The target is 6,7-dimethyl-8-ribityllumazine synthase from Verrucomicrobiota.

Target sequence: MSSQLPPRPESCTTPWRVAIVASLYNPIWVEGLVSHFESELRLICPQAKVQIHRVPGSFELPLAVELLAASREVDAVAAFGVLLNGETAHATLVAQAVTHALLESSLKHHLPVLHEVLLVQGEAQAAARCLEADLNRGTEAARAAVRMLRTVEGLRLPHPSQNA

Starting nanobody, numbered sequentially along the chain: QVQLVESGGGLVQAGGSLRLSCAASGFTVDEYLMYWYRQAPGKEREWVAAILSGSDETEYADSVKGRFTISRDNAKNTVYLQMNSLKPEDTAVYYCYVIVGRAYWGQGTQVTVSA

All structures and binding effects here are model predictions, and experiments might show something different.

## Variant 1

Q: What does Y35F, in the binder's CDR1, do to the starting design?

A: It is predicted to diminish binding. Phe35 rests against target Leu131 just as Tyr35 does, so the contacts leave the loss unexplained, though the missing hydroxyl suggests that a polar tip is useful here. The starting design remains the current lead.

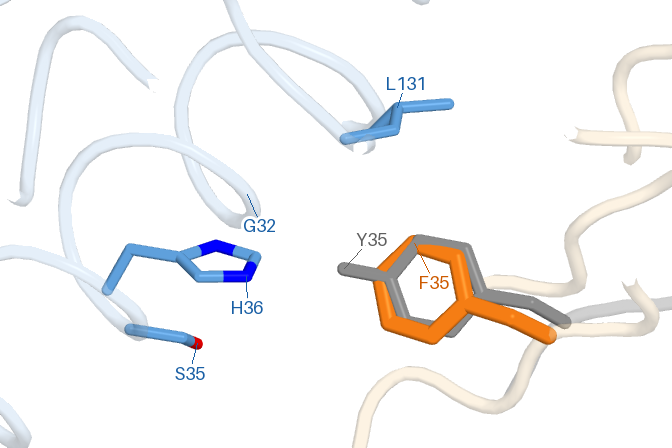
Y35F near target Ser35, His36 and Leu131, with the old side chain gray, the new one orange and target residues blue. Dashes in these pictures mark polar contacts in a single prediction; the text follows the consensus of the predictions, so the two can differ.

## Variant 2

Q: How does A103Q in CDR3 fare?

A: It comes out ahead in the prediction and becomes the current lead. Ala103 has no stable contact, whereas the longer Gln103 brushes target His36 and Ser39. Binder Trp105 also settles against target Ala133, so the benefit may be partly indirect.

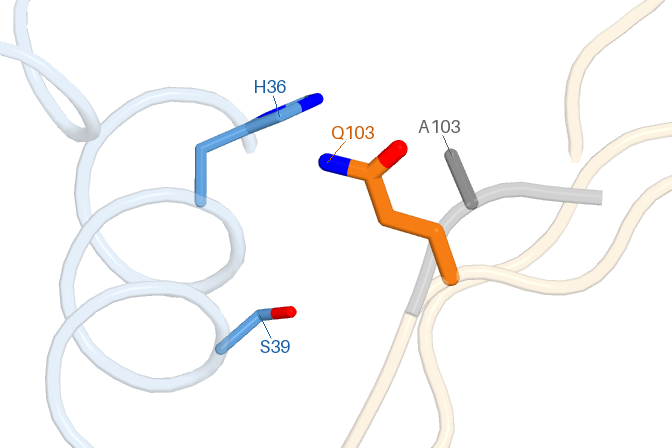
A103Q with target His36 and Ser39.

## Variant 3

Q: What happens with E31D/Y35R/G101S, spanning CDR1 and CDR3?

A: The modelled interaction gets stronger, and all three changes enter the current lead. Arg35 keeps tyrosine's contact with target Leu131 and adds hydrogen bonds to that residue's backbone and to target Ser35 and His36, while binder Tyr97 gives up its bond to His36. Binder residue 31 makes no lasting contact in either form. Ser101 grazes target Ser39, where glycine grazed Ser39 and Arg42. Arginine, a long hydrogen-bond donor, is the likeliest contributor, but this variant does not isolate it.

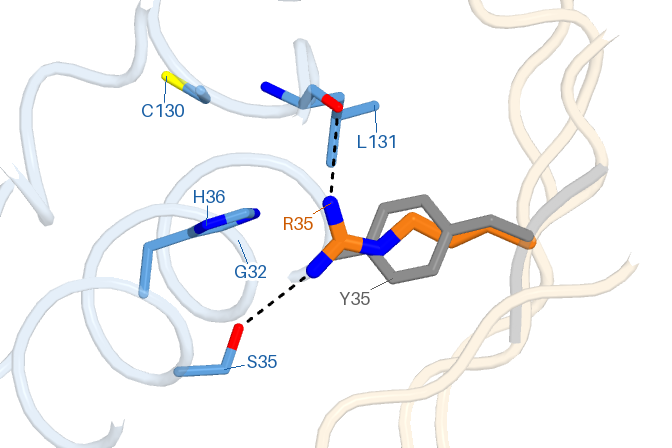
Y35R with target Ser35, His36 and Leu131.

## Variant 4

Q: What is the effect of R35G in CDR1?

A: It is predicted to be severely damaging and is dropped. With no side chain, Gly35 loses the bonds to target Ser35, His36 and Leu131. Binder Tyr37 also loses its bond to the Leu131 backbone, and although binder Tyr97 picks one up, that rearrangement apparently cannot replace arginine.

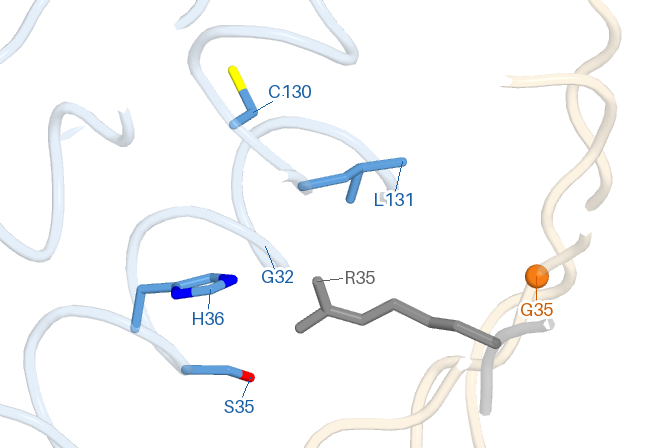
R35G beside target Ser35, His36 and Leu131.

## Variant 5

Q: How does E59Y/R102K/Q103L, across CDR2 and CDR3, compare with the current lead?

A: It is a far poorer predicted binder and is set aside. In the current lead, Glu59 lies against target Ile28 and Trp29, while Arg102 and Gln103 both skim target Ser39. The variant cannot be placed reliably on the target, so its contacts are unknown and no single change can be blamed.

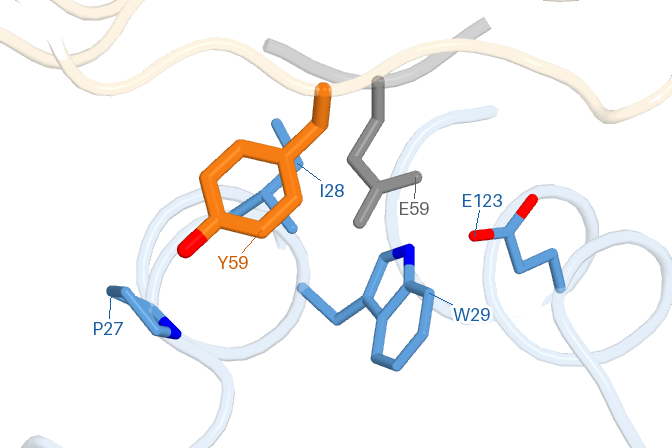
E59Y with target Ile28, Trp29 and Glu123.

## Variant 6

Q: What follows from R102S in CDR3?

A: The change is predicted to be tolerated, without a gain, so Arg102 stays. Either side chain only grazes target Ser39, which suggests that arginine's length and positive charge add little here.

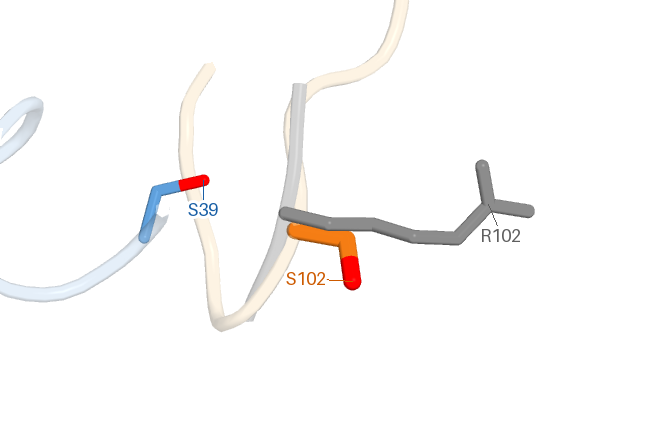
R102S beside target Ser39.

## Variant 7

Q: What does R35L/L52Y/S101P, a change in each CDR, produce?

A: It comes out far behind in the prediction and is discarded. Leucine cannot form Arg35's side-chain hydrogen bonds, tyrosine adds bulk where Leu52 meets target Pro27, Ile28 and Glu31, and proline restricts the backbone near target Ser39. Any of these could matter, but the model finds no dependable binding arrangement from which to judge.

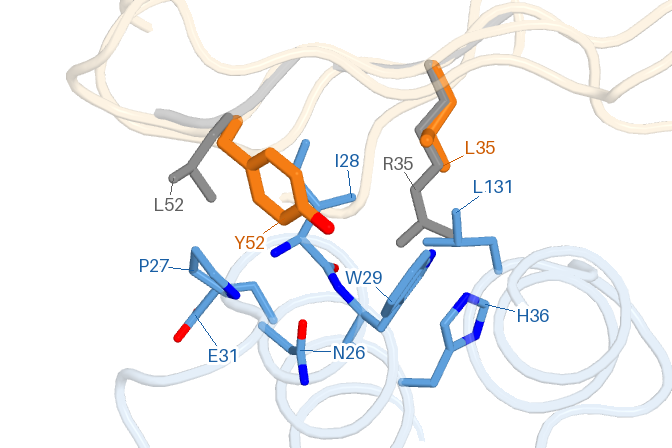
L52Y and R35L, laid onto the earlier design's pose, near target Pro27, Ile28, Glu31, His36 and Leu131.

## Variant 8

Q: Does I99L in CDR3 alter the prediction?

A: Predicted binding is about the same, and the current lead keeps Ile99. Leu99 still sits against target Ser35 and His36 and also reaches Ser39. Binder Ser101 gains a backbone hydrogen bond to Ser39, while binder Arg35 loses its bond to target Ser35. Either branched hydrophobic shape seems to fit this helix surface.

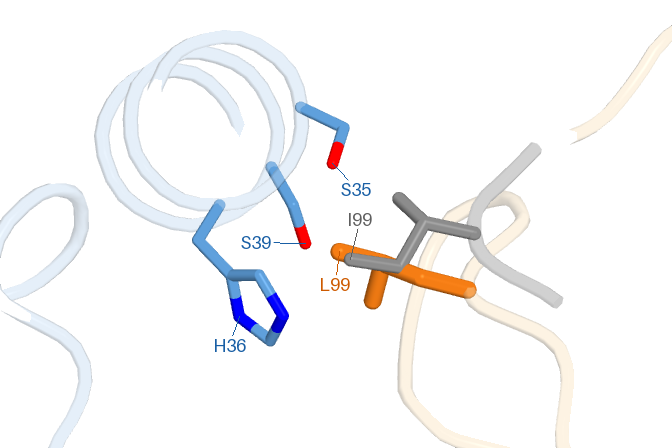
I99L with target Ser35, His36 and Ser39.

## Variant 9

Q: Where does R35Y/E57I/S101E, involving all three CDRs, leave the design?

A: The modelled interaction gets weaker, and none of the changes is kept. Tyr35 touches target Leu131 without arginine's hydrogen bonds, although binder Tyr97 regains its bond to target His36. Ile57 keeps Glu57's contact with target Pro27 but loses Ile28, and Glu101 gains a backbone hydrogen bond to target Ser39. Losing arginine is a plausible cause, but the other changes may share in it.

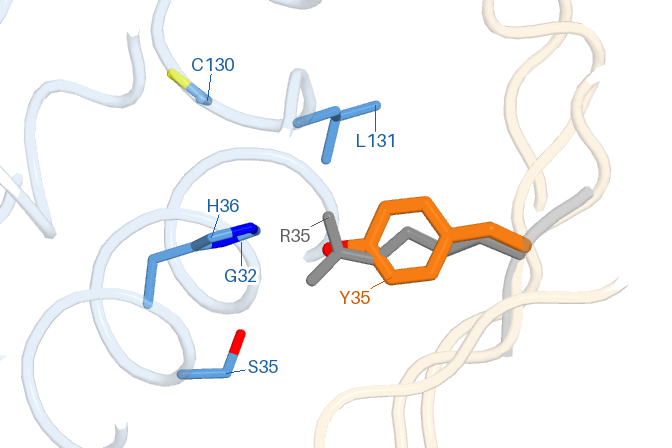
R35Y near target Ser35, His36 and Leu131.

## Variant 10

Q: What does S101Y do in CDR3?

A: It is predicted to be roughly neutral, so Ser101 stays. The ring trades a light touch on target Ser39 for contact with Arg42, while binder Tyr97 and Trp105 lose target Ala133. There appears to be room for a large residue, but no net reward.

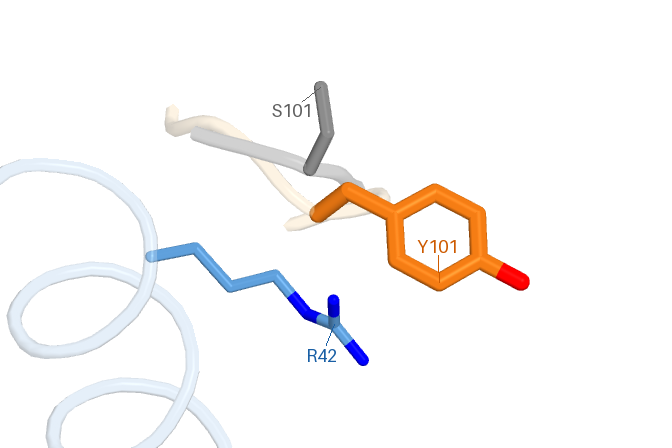
S101Y beside target Arg42.

## Variant 11

Q: How does R35K in CDR1 turn out?

A: It comes out about level in the prediction, and Arg35 is retained. Lys35 preserves the hydrogen bonds to target His36 and the Leu131 backbone, though not to Ser35, and binder Tyr37 and Trp47 gain contacts along the target's Glu132–Ala133 loop. Set beside glycine, this suggests that a long, positively charged donor bridging His36 and Leu131 is what counts.

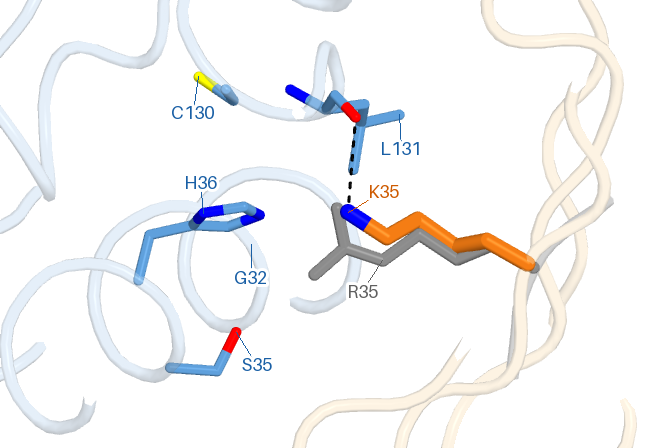
R35K with target Ser35, His36 and Leu131.

## Variant 12

Q: What comes of E59Y/Y97H/R102Y in CDR2 and CDR3?

A: The set is predicted to diminish binding sharply and is dropped. Tyr59 keeps target Ile28 but loses Trp29, His97 loses tyrosine's contact with target Ala133, and Tyr102 lies against target Arg42 and Leu43 instead of skimming Ser39. Binder Arg35 also loses its bond to the Leu131 backbone, and binder Leu52 and Glu57 shed contacts. The new contacts apparently cannot offset this wider disturbance, whose source is not isolated.

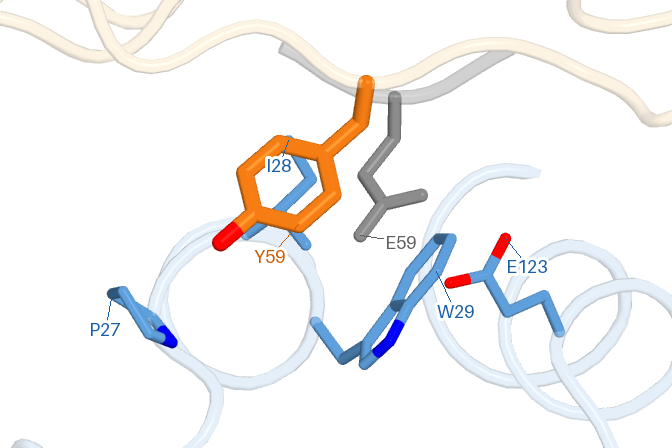
E59Y near target Pro27, Ile28, Trp29 and Glu123.

## Variant 13

Q: What is the result of Q103T in CDR3?

A: The modelled interaction gets much weaker, so Gln103 stays. Glutamine brushes target His36, Ser39 and Ala133, whereas the shorter, branched threonine reaches only Ser39. Binder Tyr97 and Trp105 lose Ala133 too, but they also do so with S101Y at no net cost. Reach may matter, yet these light contacts do not explain so large a drop.

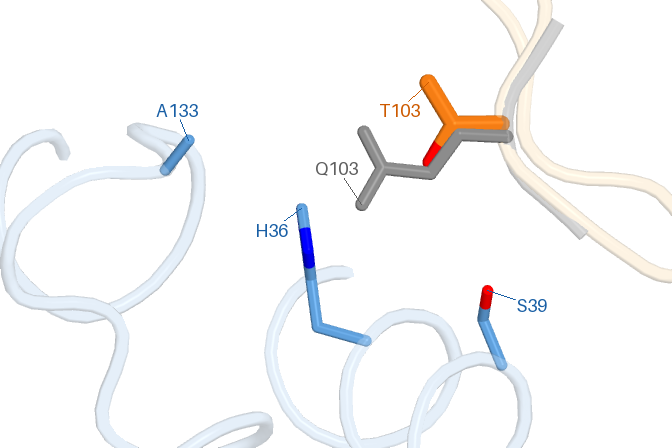
Q103T with target His36, Ser39 and Ala133.

## Variant 14

Q: How does the design respond to Y97G in CDR3?

A: It becomes a poorer predicted binder, and Tyr97 is kept. Glycine loses the ring's contact with target Ala133, and binder Trp105 loses Ala133 as well. The ring may fill space beside this target loop, or glycine may make the base of CDR3 too flexible.

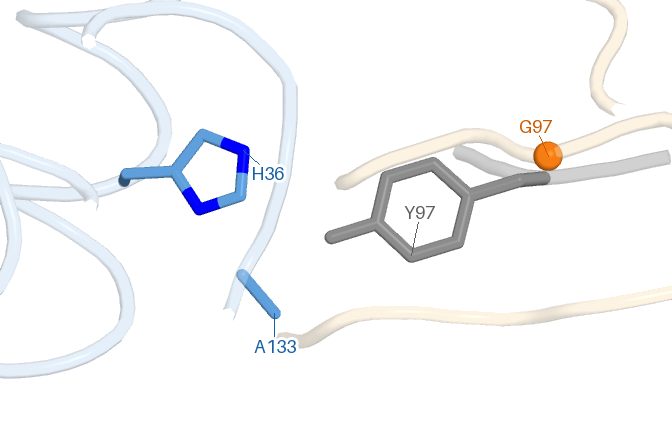
Y97G near target His36 and Ala133.

## Variant 15

Q: What about E57D/Y97T/S101L, in CDR2 and CDR3?

A: The combination is predicted to be highly damaging and is not carried forward. It shortens the side chain next to target Pro27 and Ile28, removes the ring beside Ala133 and puts a hydrophobic group near Ser39. No trustworthy complex emerges, so the new contacts are unknown. Y97G makes the lost ring a suspect, without settling the matter.

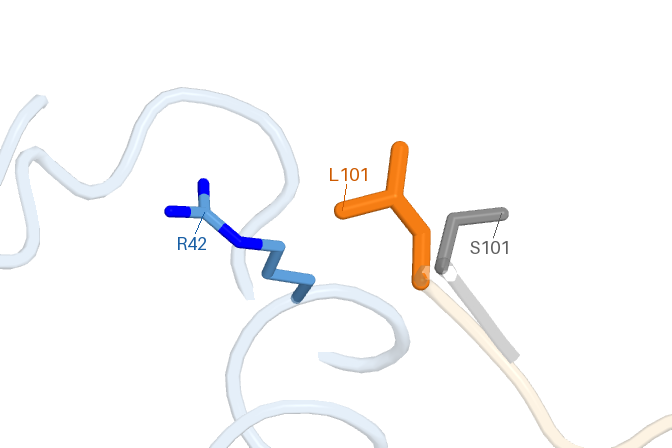
S101L, laid onto the earlier design's pose, with target Arg42.

## Variant 16

Q: How does I99Q in CDR3 compare?

A: It falls far behind in the prediction, leaving Ile99 in place. Gln99 touches target His36 and Ser39 but no longer Ser35. Binder Arg35 loses its bond to Ser35, and binder Tyr97 and Trp105 lose target Ala133. Since leucine is tolerated and the similarly sized but polar glutamine is not, this position probably needs a hydrophobic surface.

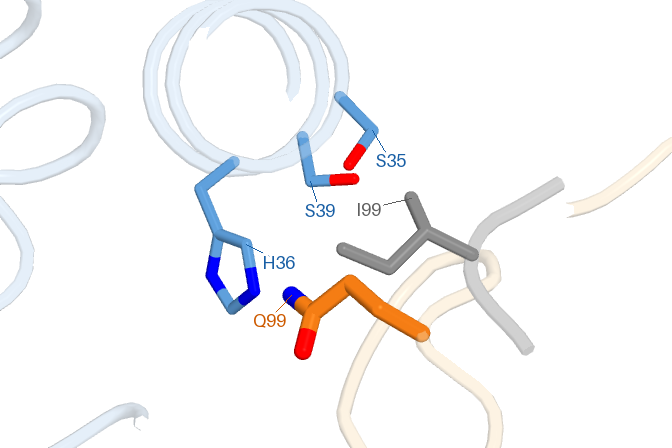
I99Q beside target Ser35, His36 and Ser39.

## Variant 17

Q: What does L33Q in CDR1 bring?

A: Predicted binding is greatly diminished, so Leu33 stays. Leucine nestles against target Ile28 and Glu31, and glutamine replaces that with a hydrogen bond to the Ile28 backbone. Binder Tyr97 regains its bond to target His36, but binder Arg35 loses target Ser35, and Tyr97 and Trp105 lose target Ala133. New hydrogen bonds seemingly do not repay the lost nonpolar contact, perhaps because polar groups must shed water to form them.

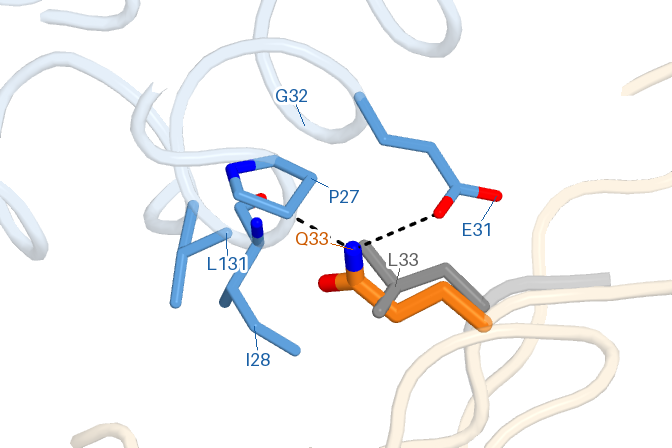
L33Q with target Ile28 and Glu31.

## Variant 18

Q: What effect does E59A in CDR2 have?

A: It is predicted to boost binding and joins the current lead. Glu59 touches target Ile28 and Trp29 but holds its negative charge near target Glu123. Ala59 keeps the Ile28 contact without that charge, and binder Asp62 no longer sits close to Glu123 either. Relief of repulsion probably outweighs losing Trp29. Tyrosine also removes the charge, but it is much bulkier and appears only alongside other changes.

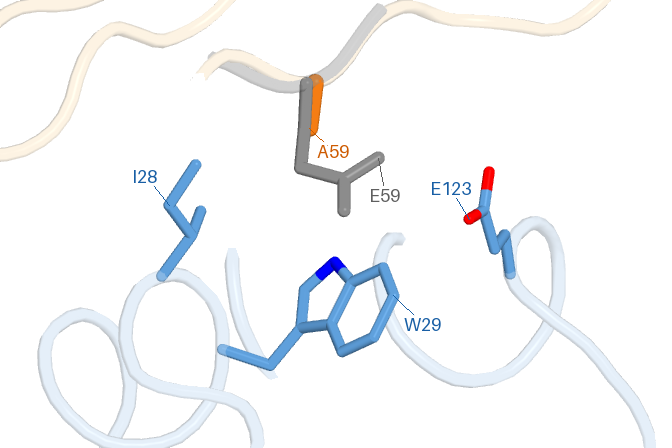
E59A with target Ile28, Trp29 and Glu123.

## The final design

The best design overall carries E31D/Y35R/E59A/G101S/A103Q and is a far better predicted binder than the start, with a confidently modelled interface.

Final sequence: QVQLVESGGGLVQAGGSLRLSCAASGFTVDDYLMRWYRQAPGKEREWVAAILSGSDETAYADSVKGRFTISRDNAKNTVYLQMNSLKPEDTAVYYCYVIVSRQYWGQGTQVTVSA

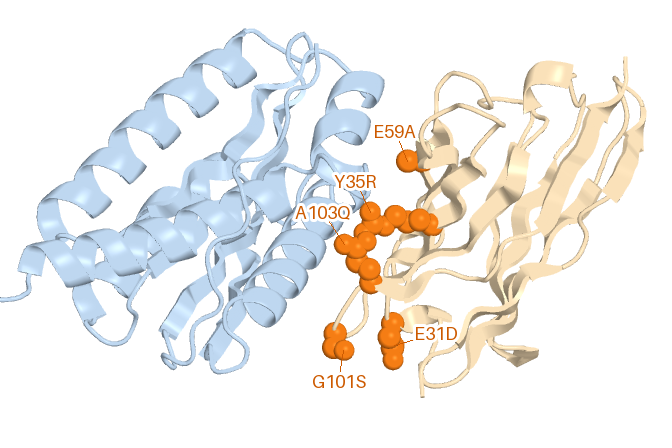
The whole final complex, with the target pale blue, the binder pale orange and side chains that differ from the start as orange spheres.

## What this target wants

The predictions favor a long, positively charged donor at binder position 35, either arginine or lysine, linking target His36 to the Leu131 backbone. They favor hydrophobic side chains around it: leucine at 33 against target Ile28 and Glu31, and isoleucine or leucine at 99 against target Ser35 and His36. Near target Glu123, a small, neutral alanine does best among the residues tried at binder position 59. Gln103 and Tyr97 are also preferred on the binder, although neither is a main contact in the final model.

The framework carries part of the interface too. Binder Tyr37, Trp47 and Trp105 meet the target around Ala127, Leu131 and Ala133, and binder Lys65 forms a salt bridge with target Glu123. In CDR2, Leu52 and Glu57 cover target Pro27 and Ile28. None of these binder residues is changed on its own, so their requirements remain open. Positions 101 and 102 look more forgiving.

The predictions argue against stripping the hydrogen-bonding group from binder position 35, putting polar glutamine at 33 or 99, removing the ring at 97, placing threonine at 103, or leaving a negative charge at 59 beside target Glu123.